# Side-chain preferences of a minibinder for the thyroglobulin type-1 domain of IGFBP-5

An arginine set between a proline and a methionine places a positive charge in a largely nonpolar loop of the target, the thyroglobulin type-1 domain of human insulin-like growth factor-binding protein 5 (IGFBP-5). Facing it is a three-helix minibinder of 73 residues. All structures and outcomes described here are computed, not measured.

Target sequence: QGPCRRHMEASLQELKASPRMVPRAVYLPNCDRKGFYKRKQCKPSRGRKRGICWCVDKYGMKLPGMEYVDGDFQC

Starting binder: SGAERAFLRRVQREARGVIRAFIRKIKREMRAAGMSAEQTARTAQVFSEDIMAYVGMASTDDLLVLIRFFRQP

Predicted structure:
Amino acid sequence: QGPCRRHMEASLQELKASPRMVPRAVYLPNCDRKGFYKRKQCKPSRGRKRGICWCVDKYGMKLPGMEYVDGDFQC
Amino acid sequence: SGAERAFLRRVQREARGVIRAFIRKIKREMRAAGMSAEQTARTAQVFSEDIMAYVGMASTDDLLVLIRFFRQP
Repeated sequence: QGPCRRHMEASLQELKASPRMVPRAVYLPNCDRKGFYKRKQCKPSRGRKRGICWCVDKYGMKLPGMEYVDGDFQC
Repeated sequence: SGAERAFLRRVQREARGVIRAFIRKIKREMRAAGMSAEQTARTAQVFSEDIMAYVGMASTDDLLVLIRFFRQP
């Protein structure tokens, strides 16, 4: 299993196992078919149609740059 | 393609269904753990909004993983 898929499954397992004191925004990583991180990662933005996005390498390490509202921007 | 978009919408619909079932379950668990009805509803609503927004942004492949995961006991 690639690192992104392991991260996604661990996050899902944590959601199922926790008492429901989940504090805030849920982030699940965006993975490619091989289980590595897609360069563009997005999380929900409360009350918005578009999420907030940032760029990572295939191992999920954040690359330099600010978070941005989802749109046409490419990593 | 039109076929790919149609499949995505069907998978999204299925994902939302399994998520709603999961949210019902955790609300029962929150109440059983002593959370008030108001605290339970507020926490569940925040979680629901975030995860449903994720469903709207996720790829078909990611959604299929999510569906499989929430269908497990």

Initially, binder helix 1 lies against target Lys16 and the loop arginine, Arg20. Helix 2 covers target Leu15, Val26, Leu28 and Pro44, while helix 3 follows the target helix from Arg5 to Lys16. Substitutions are always made in the best binder so far, called the working design.

## 1. Met30Gln and Tyr54Met

Together, Met30Gln and Tyr54Met are computed to be neutral. Binder residue 30, in helix 1, gives up its packing on target Arg20. In helix 2, the flexible methionine adds target Val26, Tyr27 and Pro44 to the tyrosine's Leu28 contact, but binder Asp50 loses its hydrogen bond to the Val26 backbone. Gains and losses may cancel, and neither substitution is kept.

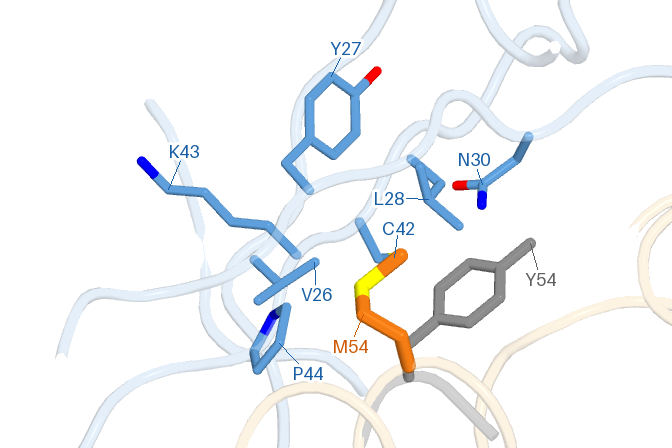
Tyr54Met, with the old side chain in gray, the new in orange, and target residues including Val26, Tyr27, Leu28 and Pro44 in blue. Dashes in these pictures mark polar contacts in a single prediction; the discussion ignores those that don't recur across predictions.

## 2. Asp61His

Asp61His, in helix 3, makes no appreciable computed difference. The aspartate only grazes target Arg33, whereas histidine hydrogen-bonds to target Arg5. Binder Phe47 and Asp50 lose contact with target Val26, perhaps offsetting that gain, and the starting binder stays in place.

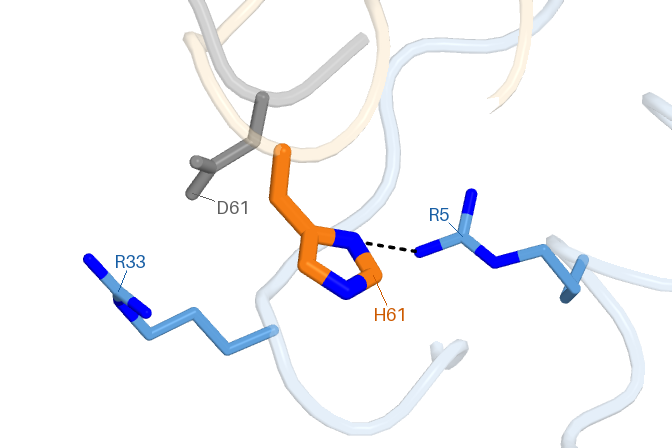
Asp61His beside target Arg5 and Arg33.

## 3. Thr43Glu, Asp50Val, Ala53Val and Leu66Phe

The design with Thr43Glu, Asp50Val, Ala53Val and Leu66Phe is computed to be neutral and is set aside. Binder Glu43 gains a salt bridge to target Arg20, and Phe66 packs against target Leu12. However, binder Val50 trades polar bonds to target Val26 and Arg46 for nonpolar contacts, and Val53 scarcely reaches target Pro44.

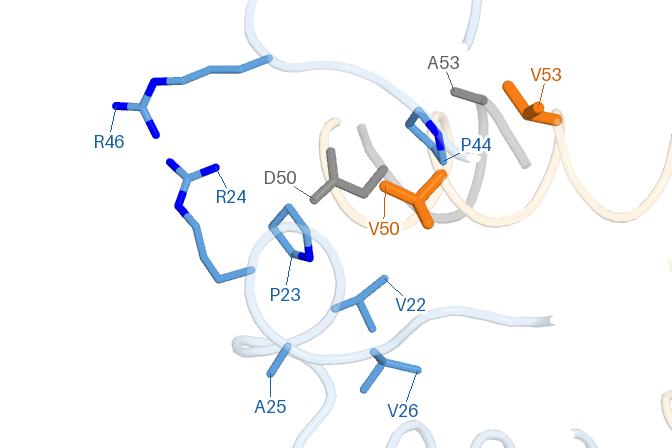
Asp50Val and Ala53Val near target Val22, Pro23, Val26, Pro44 and Arg46.

## 4. Ile26Gln, Phe47Ile, Asp61His and Leu66Val

Combining Ile26Gln, Phe47Ile, Asp61His and Leu66Val is computed to be favorable, and all four enter the working design. Binder Gln26 reaches target Pro19, where isoleucine had no steady partner, and residue 47 exchanges target Leu15 for Arg20 while keeping Val26. Binder His61 hydrogen-bonds to target Arg5, and position 66 stays marginal. Better coverage of the target loop may explain the gain, though no single substitution can be credited.

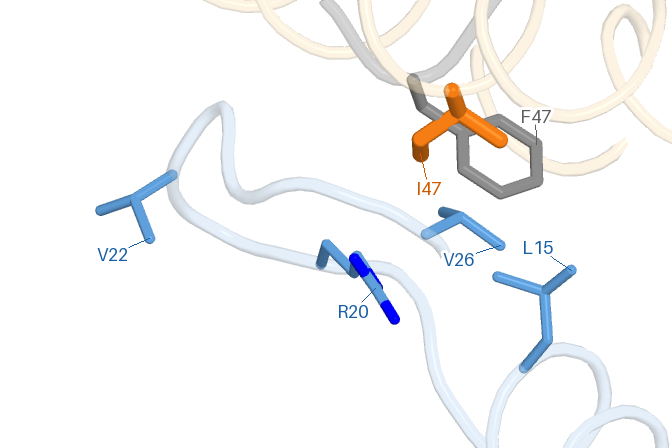
Phe47Ile among target Leu15, Arg20, Val22 and Val26.

## 5. Ile47Glu, Asp50Gly, Ser59Trp and Phe70Tyr

Ile47Glu, Asp50Gly, Ser59Trp and Phe70Tyr are computed to be strongly unfavorable. The binder cannot be placed reliably, so its new contacts are unknown. Plausible causes include a charge where binder Ile47 met target Val26, and a helix-loosening glycine that cannot reproduce the bonds of Asp50 to target Val26 and Arg46.

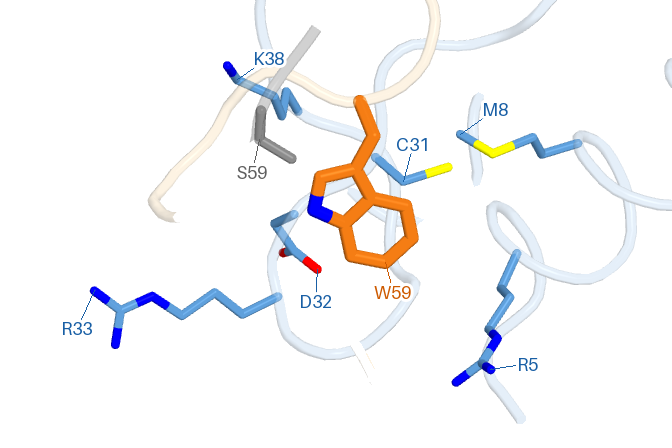
Ser59Trp with target residues including Cys31, Asp32, Arg33 and Lys38.

## 6. Phe69Val

On its own, Phe69Val is computed to be slightly unfavorable and is not adopted. This helix 3 position keeps its packing on target Leu12 and Gln13 and its backbone hydrogen bond to Lys16, but the shorter side chain no longer lies against that lysine. Contacts between helix 1 and target Pro19 also lapse, which may contribute.

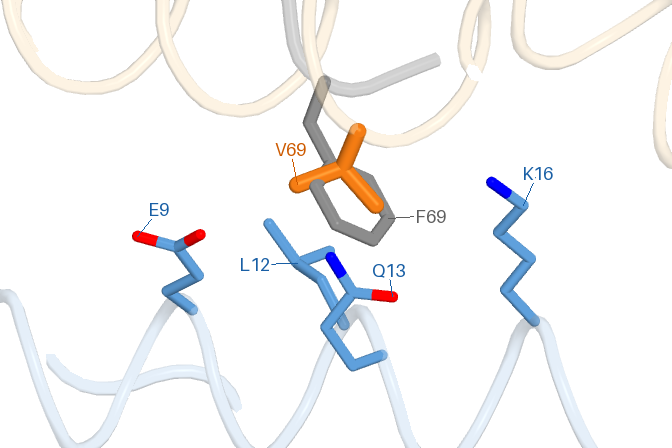
Phe69Val facing target Glu9, Leu12, Gln13 and Lys16.

## 7. Met35Arg and Val46Glu

The pair Met35Arg and Val46Glu is computed to be unfavorable. In a binder loop, Arg35 retains the contact with target Met21 and adds a hydrogen bond to the Arg20 backbone. Binder residue 46 leaves target Pro23 for a salt bridge with target Arg46. Binder Thr43 meanwhile loses target Arg20, Val22 and Pro23, suggesting that the new polar bonds do not repay the lost packing.

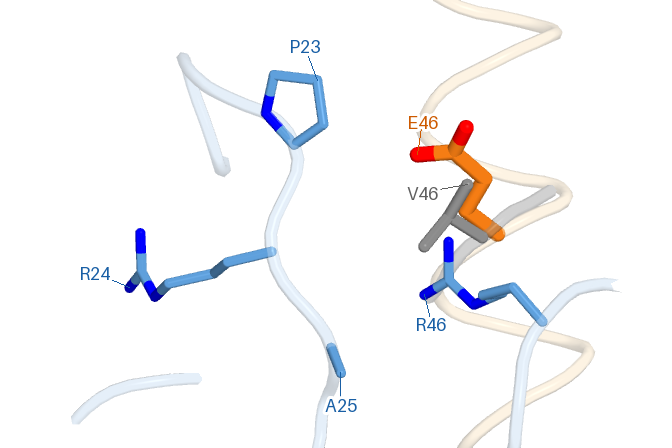
Val46Glu near target Pro23, Arg24, Ala25 and Arg46.

## 8. Gln26Leu, Tyr54Pro, Asp62Asn and Phe69Val

With Gln26Leu, Tyr54Pro, Asp62Asn and Phe69Val, the design is computed to be strongly unfavorable, and the binder shifts on the target. Binder Leu26 still meets target Pro19, Asn62 lacks the salt bridge to target Arg5, and Val69 stops packing against target Lys16. Binder Pro54 touches target Val26 and Leu28, but proline lacks the amide hydrogen that a helix needs. Distortion of helix 2 is thus a plausible, though unisolated, cause.

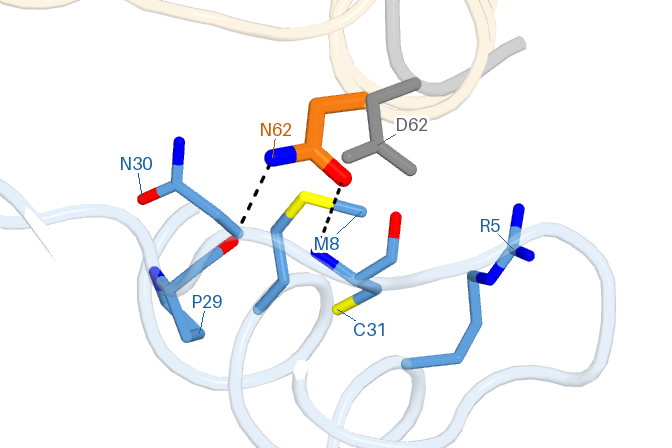
Asp62Asn with target Arg5, Met8, Pro29, Asn30 and Cys31.

## 9. Thr43Glu

Thr43Glu alone is computed to be unfavorable. The helix 2 threonine nestles against target Arg20, Val22 and Pro23, whereas glutamate keeps only Pro23 and forms no salt bridge with the arginine. A compact, uncharged side chain appears to fit this loop better.

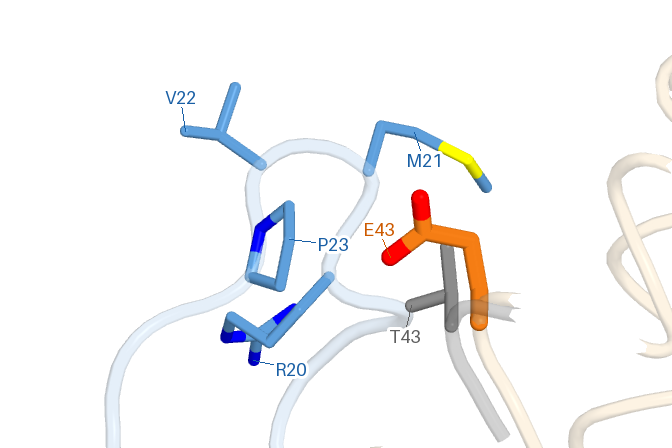
Thr43Glu beside target Arg20, Met21, Val22 and Pro23.

## 10. Ile51Leu and Phe69Val

Pairing Ile51Leu with Phe69Val is computed to be favorable, and both are carried forward. In helix 2, Leu51 contacts target Leu15 as isoleucine did, while binder residue 69 exchanges packing on target Lys16 for Glu9. Since Phe69Val alone is slightly unfavorable, the benefit probably comes from the leucine or from the combination. Leucine generally suits helices better, but its contacts do not explain the gain.

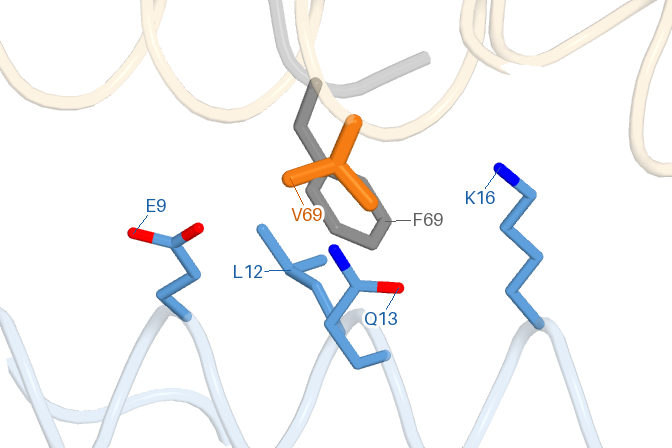
Phe69Val alongside target Glu9, Leu12, Gln13 and Lys16.

## 11. Phe70Leu

The computed effect of Phe70Leu is negligible. This helix 3 side chain moves from target Leu12 to Lys16, and contacts elsewhere are both gained and lost. The aromatic ring seems dispensable, although the working design retains it.

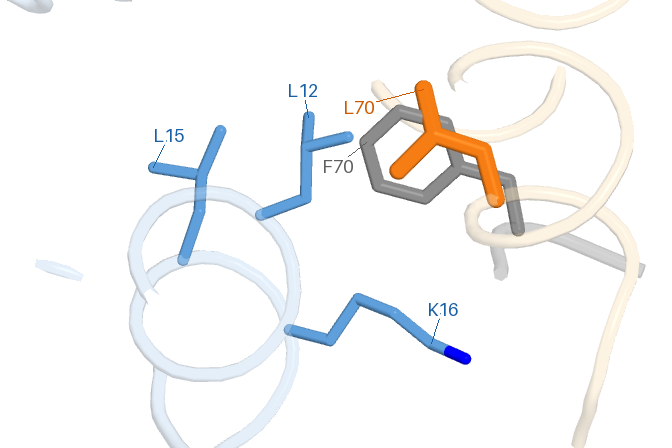
Phe70Leu near target Leu12, Leu15 and Lys16.

## 12. Asp62Asn

As a single substitution, Asp62Asn is computed to be favorable and joins the working design. The salt bridge from helix 3 to target Arg5 becomes a hydrogen bond, and another forms to the target Cys31 backbone. An amide both donates and accepts hydrogen bonds, which may suit these partners. Binder Tyr54 also gains packing on target Met8 and a bond to the target Pro29 backbone.

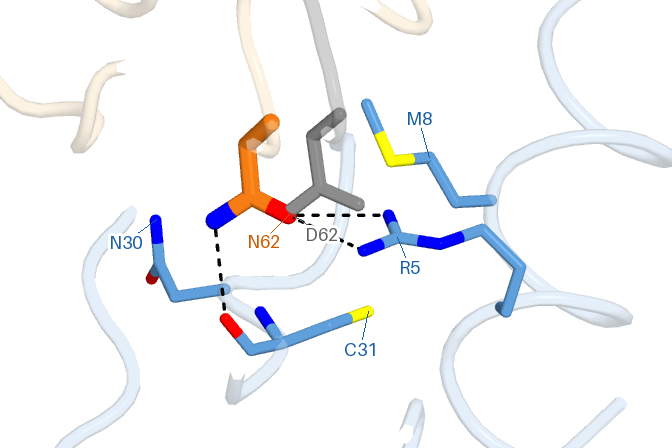
Asp62Asn among target Arg5, Met8, Asn30 and Cys31.

## 13. Glu29Phe, Ile47Asp, Met57Tyr and Gln72Trp

The set Glu29Phe, Ile47Asp, Met57Tyr and Gln72Trp is computed to be strongly unfavorable. Binder Tyr57 engages target Cys42, Lys43 and Pro44 more fully than methionine did, but Phe29 loses target Pro19 and Trp72 loses the hydrogen bond to target Gln13. Binder Asp47 pairs with target Arg20 while abandoning Leu15 and Val26. As in design 5, an acid at this nonpolar patch is a suspect, though not tested alone.

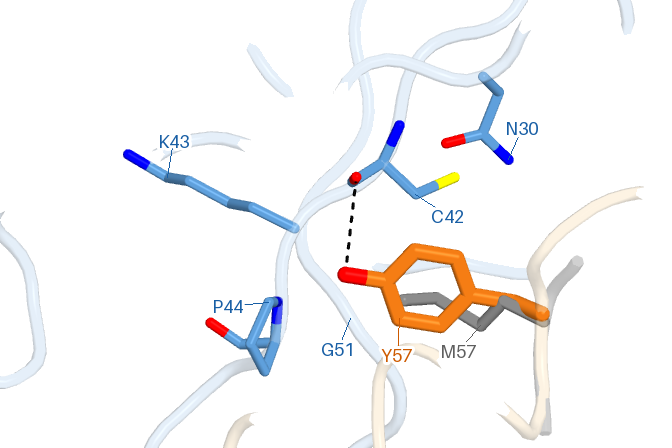
Met57Tyr with target Asn30, Cys42, Lys43 and Pro44.

## 14. Thr43Glu

Applied to the updated working design, Thr43Glu is again computed to be unfavorable. Glutamate keeps target Pro23 but loses Arg20 and Val22. A new salt bridge between binder Glu29 and target Arg20 apparently fails to compensate, as helix 1 also loses contacts with target Pro19 and Met21.

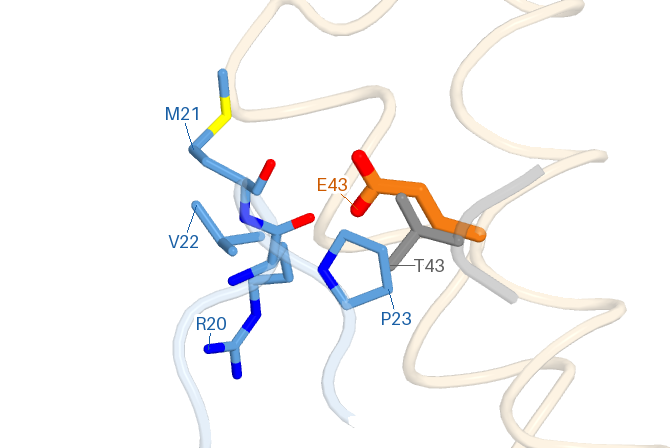
Thr43Glu against the target loop from Arg20 to Pro23.

## 15. Phe22Trp, Glu29Trp, Asp50Val and Leu51Val

Introducing Phe22Trp, Glu29Trp, Asp50Val and Leu51Val is computed to be strongly unfavorable. Target Pro19 gains binder Trp22 but loses residue 29, and binder Val51 still meets target Leu15. Binder Val50 rests on target Pro23, without the aspartate's bonds to Val26 and Arg46. That loss may matter, but Asp50Val also occurs in the neutral design 3, so the other substitutions or the changed background probably contribute.

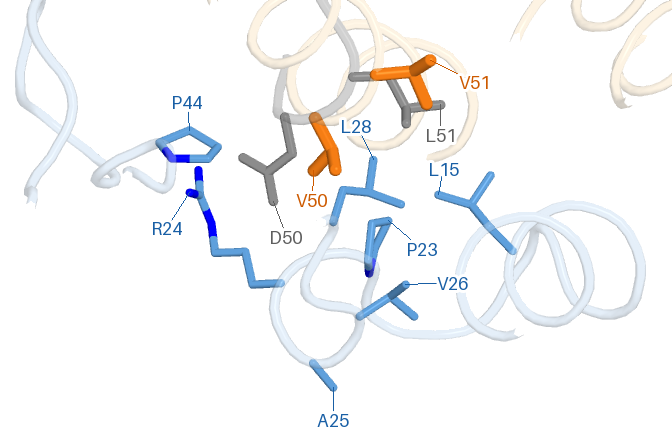
Asp50Val and Leu51Val near target Leu15, Pro23, Val26 and Pro44.

## 16. Val46Glu and His61Asp

Val46Glu with His61Asp is computed to be unfavorable. Binder Glu46 forms a salt bridge with target Arg46, and binder Asp61 with target Arg33. In exchange, the valine's contact with target Pro23 disappears, as do the histidine's packing on target Asp32 and its bond to the Cys31 backbone. Exposed ion pairs compete with water and may be worth less than the contacts they replace.

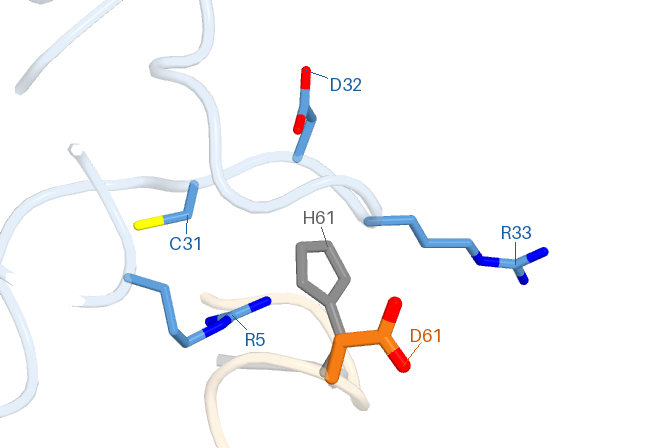
His61Asp beside target Arg5, Cys31, Asp32 and Arg33.

## 17. Gln39Ile and Gln72Trp

The design carrying Gln39Ile and Gln72Trp is computed to be unfavorable. Position 39, in helix 2, only brushes the target loop with either side chain. Near the binder's C terminus, Trp72 keeps the backbone hydrogen bond to target Lys16 but loses the bond to Gln13. This may contribute, along with the separation of binder Ala33 from target Met21.

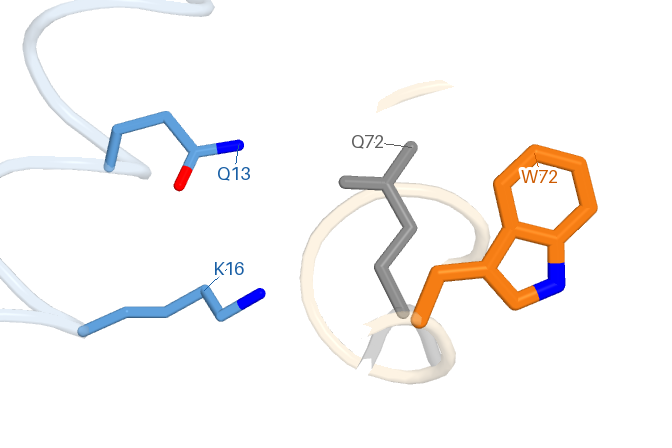
Gln72Trp next to target Gln13 and Lys16.

## What the target asks of a binder

Design 12 is the best overall, with a confidently modelled interface that is computed to be far more favorable than the starting one. It carries Ile26Gln, Phe47Ile, Ile51Leu, Asp61His, Asp62Asn, Leu66Val and Phe69Val.

Final binder: SGAERAFLRRVQREARGVIRAFIRKQKREMRAAGMSAEQTARTAQVISEDLMAYVGMASTHNLLVVIRVFRQP

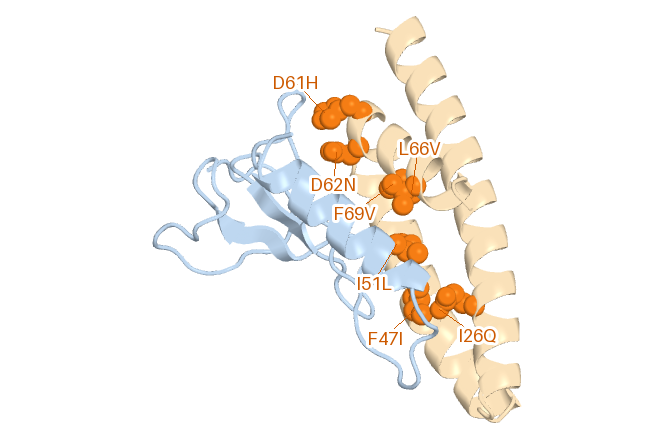
The whole final complex, with the target in pale blue, the binder in pale orange, and side chains that differ from the start as orange spheres.

The predictions favor a nonpolar center, with binder Phe22, Ile47 and Leu51 around target Leu15, and binder Tyr54 on target Met8 and Leu28. Binder Val65, Val69 and Phe70 line the target helix, and leucine is tolerated at 70. Along the target loop from Pro19 to Pro23, close packing is preferred, supplied by the binder's compact Thr43 and Val46 together with Gln26, Glu29, Ala33 and Met35.

Around this center, the predictions favor well-placed polar groups. Binder Asn62, the only substitution favorable in isolation, links target Arg5 to the Cys31 backbone, which binder His61 also bonds. The best design also retains binder Asp50 against target Val26 and Arg46, and binder Gln72 against target Gln13.

The predictions disfavor glutamate at binder position 43 once threonine packs against the loop. On the weaker evidence of combined substitutions, they also disfavor acids at 46 and 47, proline at 54, and large aromatics at 29 and 72. Although the site is rich in arginine, no design that gives up packing for a new salt bridge is computed to be favorable.